Biochemist: The target is a DUF3168 domain-containing protein from Burkholderiales, possibly just one domain of it: MANSAEAIVFAALKSLVPNSDGTFRVYPDVAPAGVARPYITYQAVGGPSPNYLNNTVDLQNARMQVNVWADSRSVANSIMQAAIAALAGPAIKATTIGAPVSTYEADTKLYGSREDFSIWFYP

The starting design is a 74-residue minibinder: QGDGEELTKKQFYAEMFKRLVGIFKRDGEYNKDSPKDIELLVKISWRAFKIVNADKKIYTWKDFREYAAVAFPQ

Computed backbone of the complex, before any changes:
């Protein structure tokens, strides 16, 4: 049972970027040094506070930022679209917040695609 | 290819490869290394497609078109 938006994102995206040893290149916050490209990071970046007056506190929302990191712009963008399809699909029904934002990390020479998602979950 | 007709993995790979080539060319990013990148992206797309359609025993061309509308808006 998923009990956090982080767990939902990991579970939805992990099989997109598997390693041959059965691990996955999907990481909370920051990827380990030396990770193979492409990879995905995710982090909570906000969300509404639980409302305890007029709603149950069981259903919650989080704003989750997902970043795809790749060696080219086209690869990063394409993987982000696959991630959007997976998260916005019928199991999770996340909604995107804005269009993906292009980023670039000069120190690592990585192209990034960043998208925020509104995700509902039961803690 | 009608919406109700079965879609095989081979057909998915072929059609997805074609679409990704088109997107890379449209964006001015197609080069000699792109076929290798696109082969990787087809695999990733297949994994995402299976996730979206995890409840189905047989995939159809309708399923493909619904996936593509989200993943490759044009």
């Amino acid at each position: 049972m998923a009990n956090s938006a982080e767990a939902i994102v990991f579970a939805a995206l992990k099989s997109l970027v598997p390693n041959s040893d059965g691990t996955f290149r999907v990481y909370p916050d920051v990827a380990p040094a030396g990770v193979a490209r492409p990879y995905i990071t995710y982090q909570a970046v906000g969300g509404p506070s639980p409302n305890y007056l007029n709603n149950t506190v069981d259903l919650q929302n989080a704003r989750m930022q997902v970043n795809v990191w790749a060696d080219s712009r086209s690869v990063a963008n394409s993987i982000m679209q696959a991630a959007i399809a997976a998260l916005a699909g019928p199991a999770i029904k996340a909604t995107t917040i804005g269009a993906p934002v292009s980023t670039y990390e000069a120190d690592t020479k990585l192209y990034g695609s960043r998208e925020d998602f509104s995700i509902w979950f039961y803690p | 290819q009608g919406d109700g007709e079965e879609l095989t993995k081979k057909q998915f790979y072929a059609e997805m490869f074609k679409r990704l080539v088109g997107i890379f060319k449209r964006d001015g990013e197609y080069n000699k290394d792109s076929p290798k990148d696109i082969e990787l992206l087809v695999k990733i797309s297949w994994r995402a497609f299976k996730i979206v359609n995890a409840d189905k025993k047989i995939y159809t061309w309708k399923d493909f078109r619904e996936y593509a509308a989200v993943a490759f808006p044009q």

Where do they meet?

Structural biologist: Mostly along binder helix 2. Its Leu41 rests against target Val75, Ser78 and Ile79, its Ile44 against target Leu16 and Ile79, and its Arg47 reaches the target's Leu16 backbone. On one flank, binder Phe24 and Glu29 meet target Ser74; on the other, binder helix 3 covers target Ala85. All the structures and binding changes here are computed, and none is measured.

Biochemist: Call the best design at any point the parent. What happens with F24H, R47F and V52Y?

Structural biologist: Computed binding drops sharply. In the parent, binder Phe24 touches target Ser74, binder Arg47 meets target Leu16 and Pro18, and binder Val52 touches target Ala85. The candidate has no reliable bound arrangement. Phenylalanine cannot replace arginine's side-chain hydrogen bond, but any of the three substitutions could be responsible.

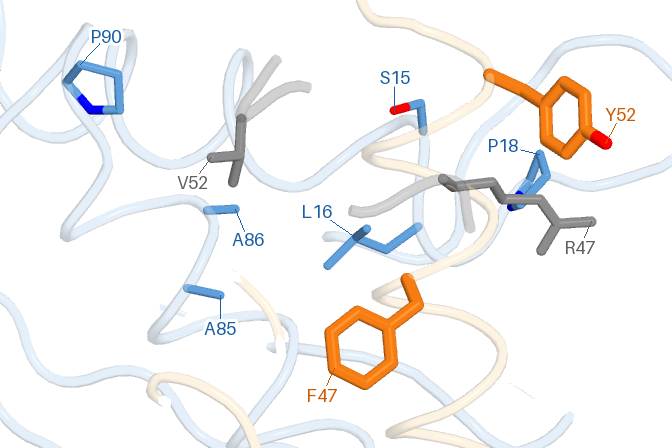
R47F and V52Y laid onto the parent's pose, with old side chains gray, new ones orange, and target residues including Leu16, Pro18 and Ala85 blue. In every panel, a dashed line is a polar contact in that particular model; the text follows the consensus of the predictions, so the two can differ.

Biochemist: What about R47Q with I51M, both in helix 2?

Structural biologist: The pair is predicted to weaken binding. Binder Met51 packs against target Ala12 and Ala86, which isoleucine only grazes. But binder Gln47 touches just target Ser15, giving up Leu16 and Pro18 along with the backbone hydrogen bond. The shorter glutamine may lose more than methionine adds.

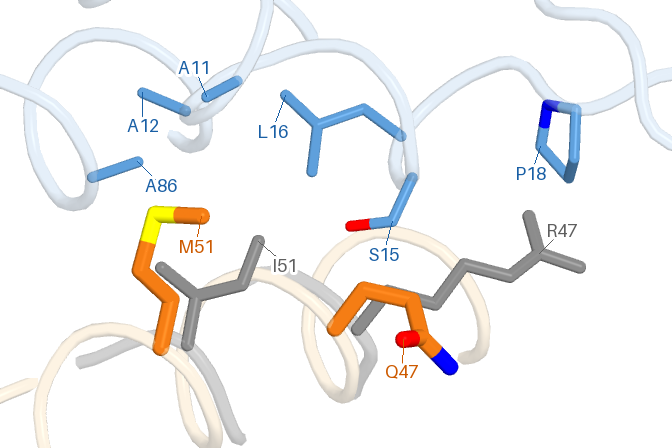
I51M and R47Q beside target Ala12, Ser15, Leu16, Pro18 and Ala86.

Biochemist: And V70I alone?

Structural biologist: Computed binding is essentially unchanged, so the parent stays. This binder position in helix 3 lies against target Ala85 with either side chain. Both are hydrophobic and branched near the backbone, and the extra carbon finds no new partner here.

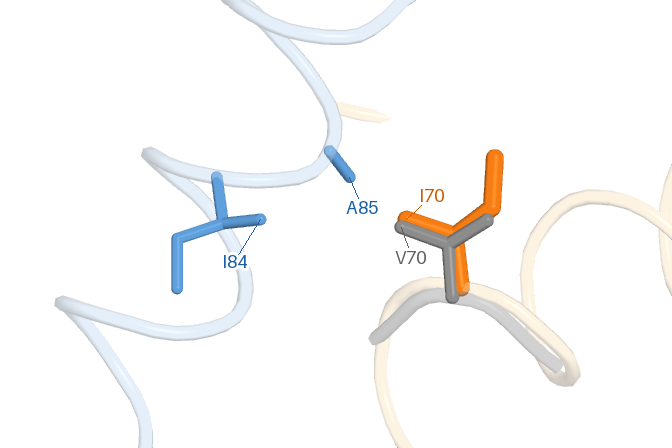
V70I next to target Ile84 and Ala85.

Biochemist: How does S45L fare?

Structural biologist: It is predicted to weaken binding greatly. Binder Ser45 in helix 2 has no persistent target contact, yet with leucine there the binder cannot be placed with confidence. Lost contacts at this position don't explain that. Perhaps the larger side chain crowds the interface or the binder's own helices.

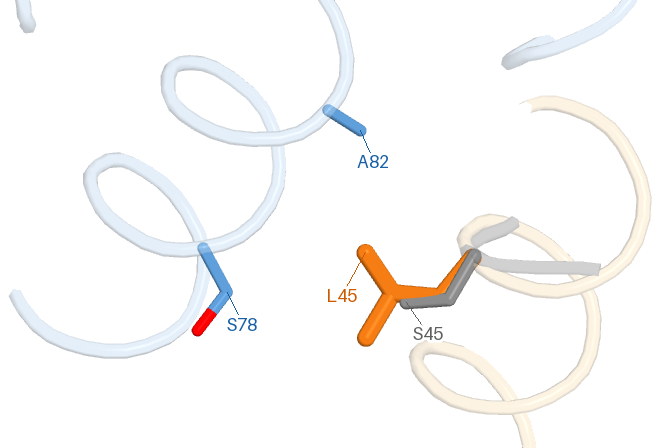
S45L with target Ser78 and Ala82.

Biochemist: Suppose L41F comes with P73T.

Structural biologist: Computed binding falls steeply, and no dependable pose emerges. Binder Leu41 normally fits against target Val75, Ser78 and Ile79, while binder Pro73, in the tail, only brushes target Gln81. I suspect a rigid aromatic ring suits that central patch poorly, though the pair doesn't isolate it.

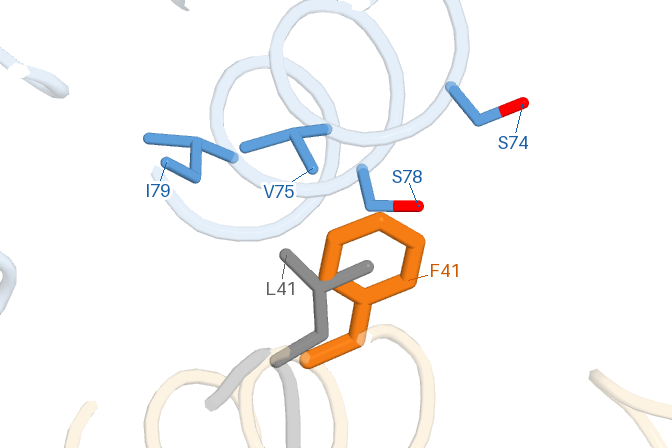
L41F among target Ser74, Val75, Ser78 and Ile79.

Biochemist: What do R47H, A48L and A71S do together?

Structural biologist: They are predicted to weaken binding severely, leaving the placement uncertain. In the parent, binder Ala48 faces target Ala82, and binder Ala71 skims target Gln81 and Ala85. Facing alanines let helices approach closely, so leucine may wedge them apart. Histidine also lacks arginine's reach toward the target's Leu16 backbone.

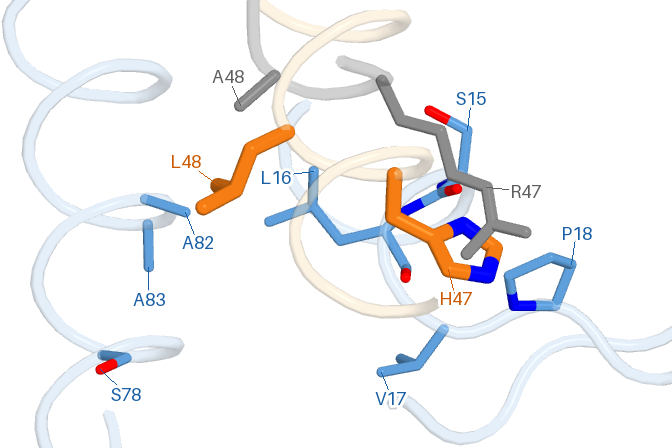
R47H and A48L laid onto the parent's pose near target Leu16, Pro18, Ser78 and Ala82.

Biochemist: How about E39K, L40M and V70I?

Structural biologist: Computed binding goes up, and this candidate becomes the parent. In helix 2, binder Met40 keeps leucine's contact with target Pro38 and adds target Val75, plausibly because its flexible chain can span both nonpolar surfaces. Binder Ile70 still meets target Ala85, and binder position 39 has no lasting contact with either charge. Since V70I alone is neutral, the methionine or the charge reversal may matter more, but I can't separate them.

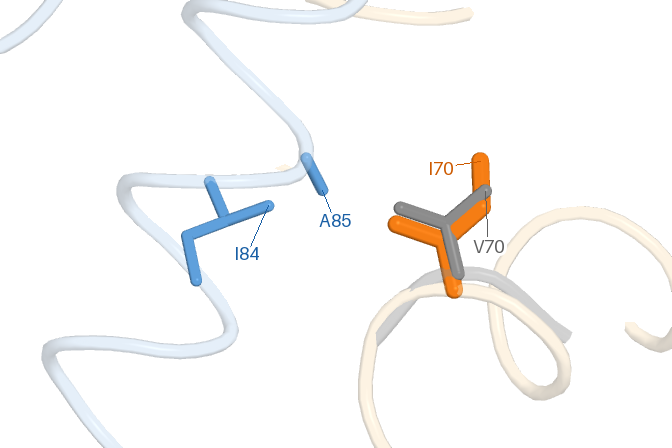
V70I alongside target Ile84 and Ala85.

Biochemist: On that parent, what comes of F24H and E29Q?

Structural biologist: A large fall in computed binding. Binder Glu29, in a loop, packs against target Arg73 and Ser74 and hydrogen-bonds to that serine's backbone and side chain. Glutamine keeps only the packing against the serine. Binder His24 gains its own hydrogen bond to target Ser74, apparently without compensating. A negative carboxylate may suit this spot beside an arginine better than a neutral amide, although losing phenylalanine could also hurt.

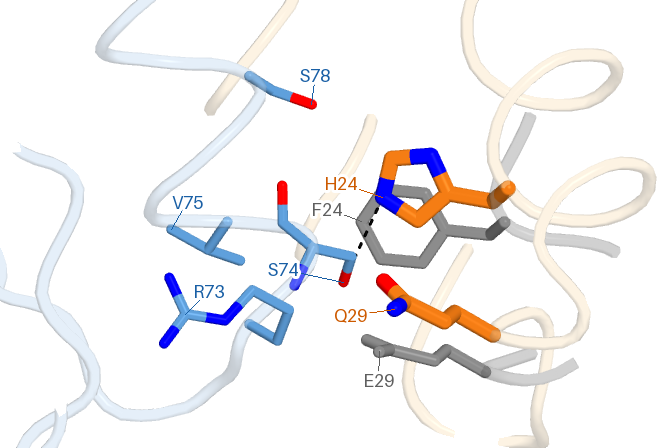
E29Q and F24H with target Arg73, Ser74, Val75 and Ser78.

Biochemist: Take L41F, A48E and I51K.

Structural biologist: That candidate is predicted to bind far more weakly, and its position on the target is unresolved. The parent's Leu41, Ala48 and Ile51 cover a largely nonpolar strip that includes target Ile79, Ala82 and Ala86. Burying charges there would probably cost their hydration with little return, on top of any crowding from the ring.

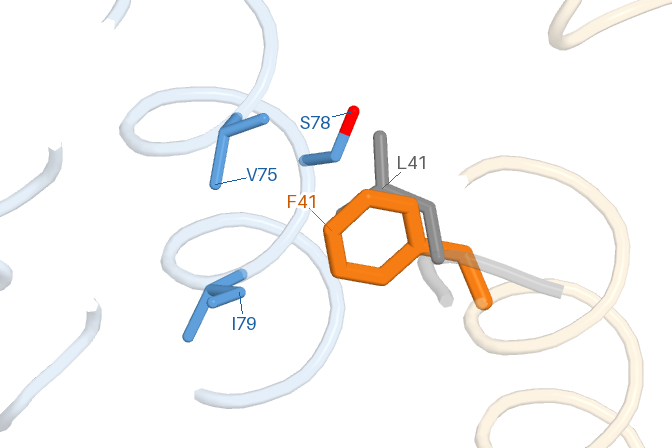
L41F beside target Val75, Ser78 and Ile79.

Biochemist: What is the result for D37L with A48G?

Structural biologist: Computed binding goes down a long way. Binder Leu37 touches target Val75 just as aspartate does. Binder Gly48, however, loses target Ala82 and only grazes target Leu16, while binder Met40 loses target Pro38 and Val75. Glycine removes a packing methyl group and tends to loosen helices, so helix 2 may sit less well, though the leucine could contribute.

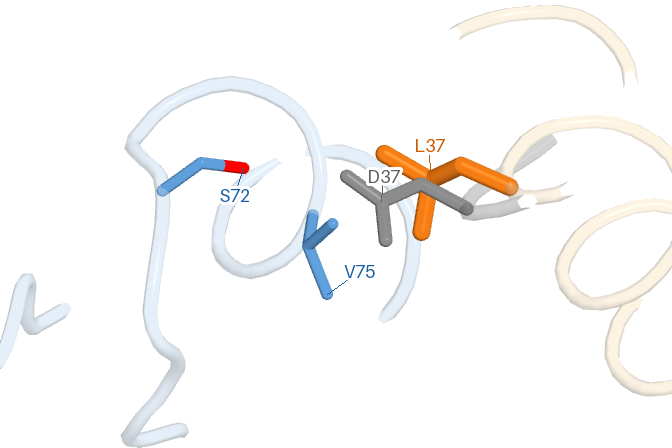
D37L near target Ser72 and Val75.

Biochemist: And L20M, in helix 1?

Structural biologist: Predicted binding stays about level, and the substitution isn't kept. Binder Leu20 makes only glancing contact with target Ser78, and methionine makes no consistent contact. Exchanging similar hydrophobic residues at this margin seems to matter little.

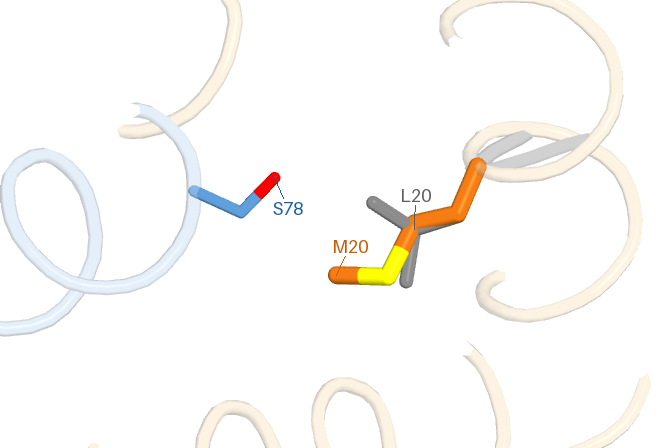
L20M with target Ser78.

Biochemist: What does I51V do?

Structural biologist: It is predicted to strengthen binding, and it is carried forward. Binder Val51 retains the contact with target Ala86 despite being a carbon smaller. The gains appear elsewhere: binder Arg47 adds target Ser15, and binder Ala48 adds target Leu16. My inference is that trimming this side chain lets helix 2 settle more snugly.

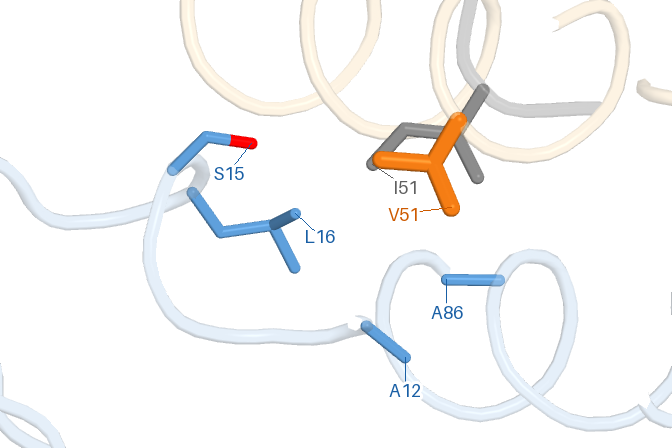
I51V among target Ala12, Ser15, Leu16 and Ala86.

Biochemist: From there, how do L41F, I44V and Y67W fare?

Structural biologist: Computed binding is much lower, with no trustworthy pose. The parent's Leu41 and Ile44 share target Ile79, its Ile44 also meets target Leu16, and its Tyr67 covers target Ala85. Shrinking a neighbour could in principle make room for phenylalanine, but there is no sign of that with the bulky tryptophan also present.

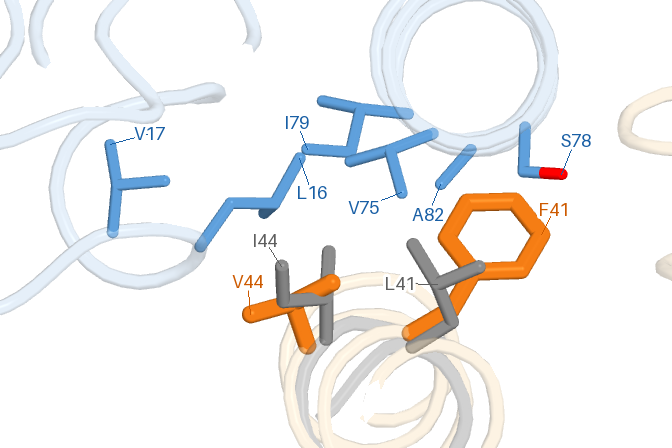
L41F and I44V laid onto the parent's pose by target Leu16, Val75, Ser78 and Ile79.

Biochemist: And the combination of E29I, L41F and R47K?

Structural biologist: It is predicted to weaken binding markedly, and the complex is too uncertain to read new contacts from. Isoleucine cannot make binder Glu29's hydrogen bond to target Ser74. Lysine keeps binder Arg47's charge but lacks its flat guanidinium group, which may matter around target Leu16. Every candidate carrying L41F has lost a clear pose, which casts suspicion on it without isolating it.

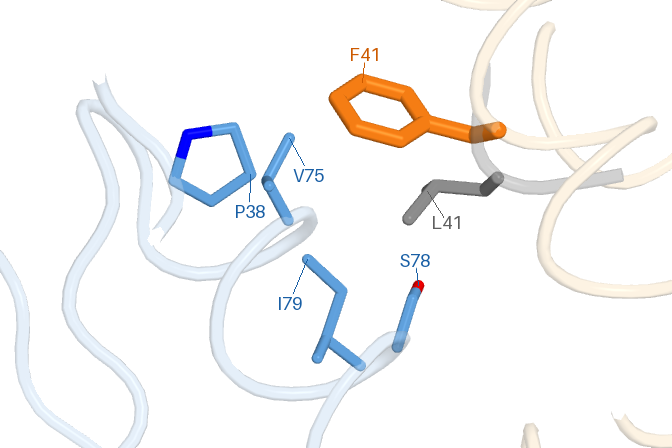
L41F with target Pro38, Val75, Ser78 and Ile79.

Biochemist: What about L41N, A48V and V51Y?

Structural biologist: Computed binding plunges, and no convincing placement remains. Asparagine would put a polar amide where binder Leu41 meets target Val75 and Ile79. The other substitutions add bulk where binder Ala48 meets target Leu16 and Ala82, and where binder Val51 meets target Ala86. Either polarity or crowding could spoil the fit.

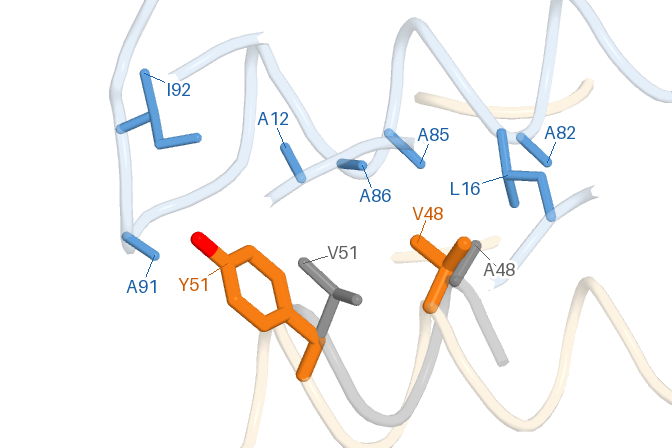
A48V and V51Y near target Ala12, Leu16, Ala82, Ala85 and Ala86.

Biochemist: How does a candidate with R47W, V52L and I70Q compare?

Structural biologist: Its predicted binding is far weaker, without a well-defined pose. Tryptophan is unlikely to reproduce binder Arg47's fit along target Ser15, Leu16 and Pro18. Leucine reshapes binder Val52's contact with target Ala85, and glutamine brings polarity where binder Ile70 now covers target Ile84 and Ala85. Their shares of the loss are unknown.

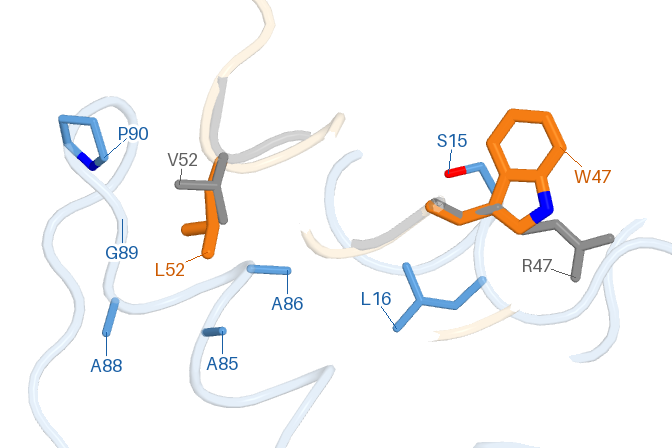
R47W and V52L laid onto the parent's pose beside target Ser15, Leu16, Ala85 and Ala86.

Biochemist: Consider F24D, E29Q and Y67E.

Structural biologist: Computed binding goes down heavily, and again the binder has no reliable placement. The parent's Phe24 and Tyr67 lay aromatic surfaces against target Ser74 and Ala85, respectively, and carboxylates would probably replace those poorly. E29Q may also disturb hydrogen bonding to target Ser74, as in the earlier candidate containing it.

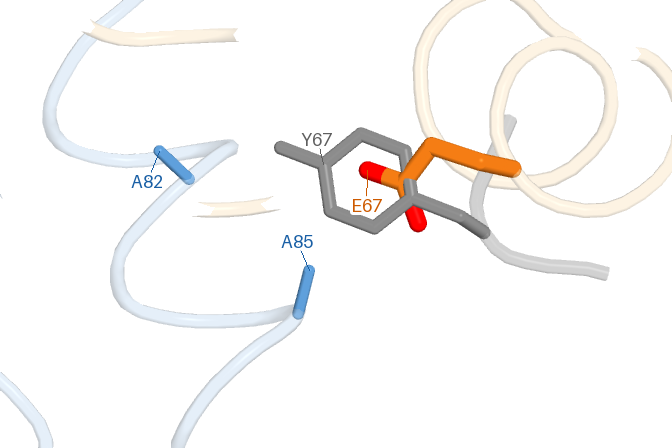
Y67E with target Ala82 and Ala85.

Biochemist: What happens with M16A and V42A?

Structural biologist: Together they are predicted to strengthen binding, giving a new parent. Neither binder position, in helices 1 and 2, holds a target contact before or after. Elsewhere, binder Val52 shifts from target Ala85 to Ala86, the binder's Ile70 backbone hydrogen-bonds to target Gln81, and binder Pro73 packs against that glutamine. Smaller side chains may let the binder's helices repack, an indirect effect I can't assign to either substitution.

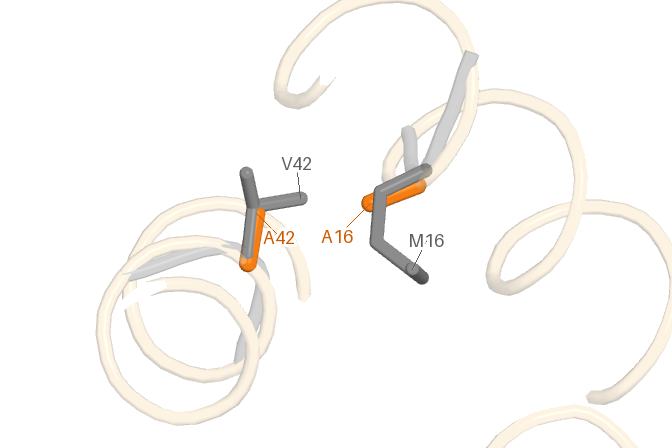
M16A and V42A, with no target residue near enough to be drawn.

Biochemist: Which design is best overall?

Structural biologist: That candidate, carrying M16A, E39K, L40M, V42A, I51V and V70I. Its computed binding is far stronger than the starting design's, and its interface is predicted with confidence.

Its sequence is: QGDGEELTKKQFYAEAFKRLVGIFKRDGEYNKDSPKDIKMLAKISWRAFKVVNADKKIYTWKDFREYAAIAFPQ

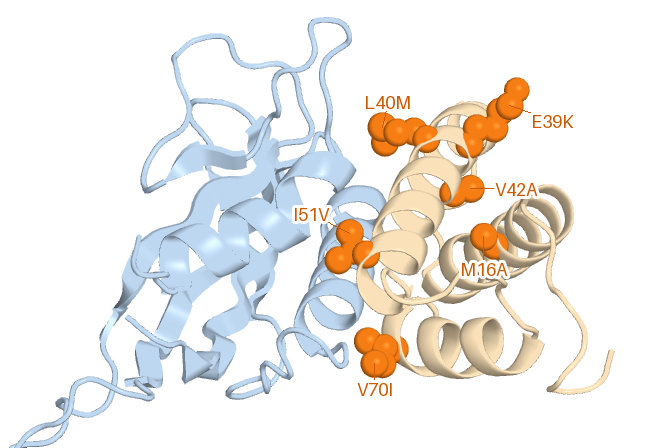
The whole final complex, with the target pale blue, the binder pale orange, and side chains that differ from the start as orange spheres.

Biochemist: So what does this target want from a binder?

Structural biologist: The predictions favor a closely fitting aliphatic face on binder helix 2: Met40, Leu41 and Ile44 over the patch formed by target Pro38, Val75, Ile79 and Leu16. Further along, they favor compact side chains, with binder Ala48 against target Ala82 and binder Val51 and Val52 against target Ala86. Binder Phe24 adds aromatic packing at target Ser74, while binder Tyr67 and Ile70 cover target Ala85.

Hydrogen bonds border that face, from binder Glu29 to target Ser74, binder Arg47 to the target's Leu16 backbone, and the binder's Ile70 backbone to target Gln81. Away from direct contact, the predictions favor alanines together at binder positions 16 and 42, and serine over leucine at 45.

They argue against an aromatic or polar residue at binder position 41, replacing its Glu29, Arg47 or Ala48, and adding bulk or charge at its position 51. Those warnings come from combined substitutions, so each is less certain than the overall preference for modest side chains that let the helices lie close.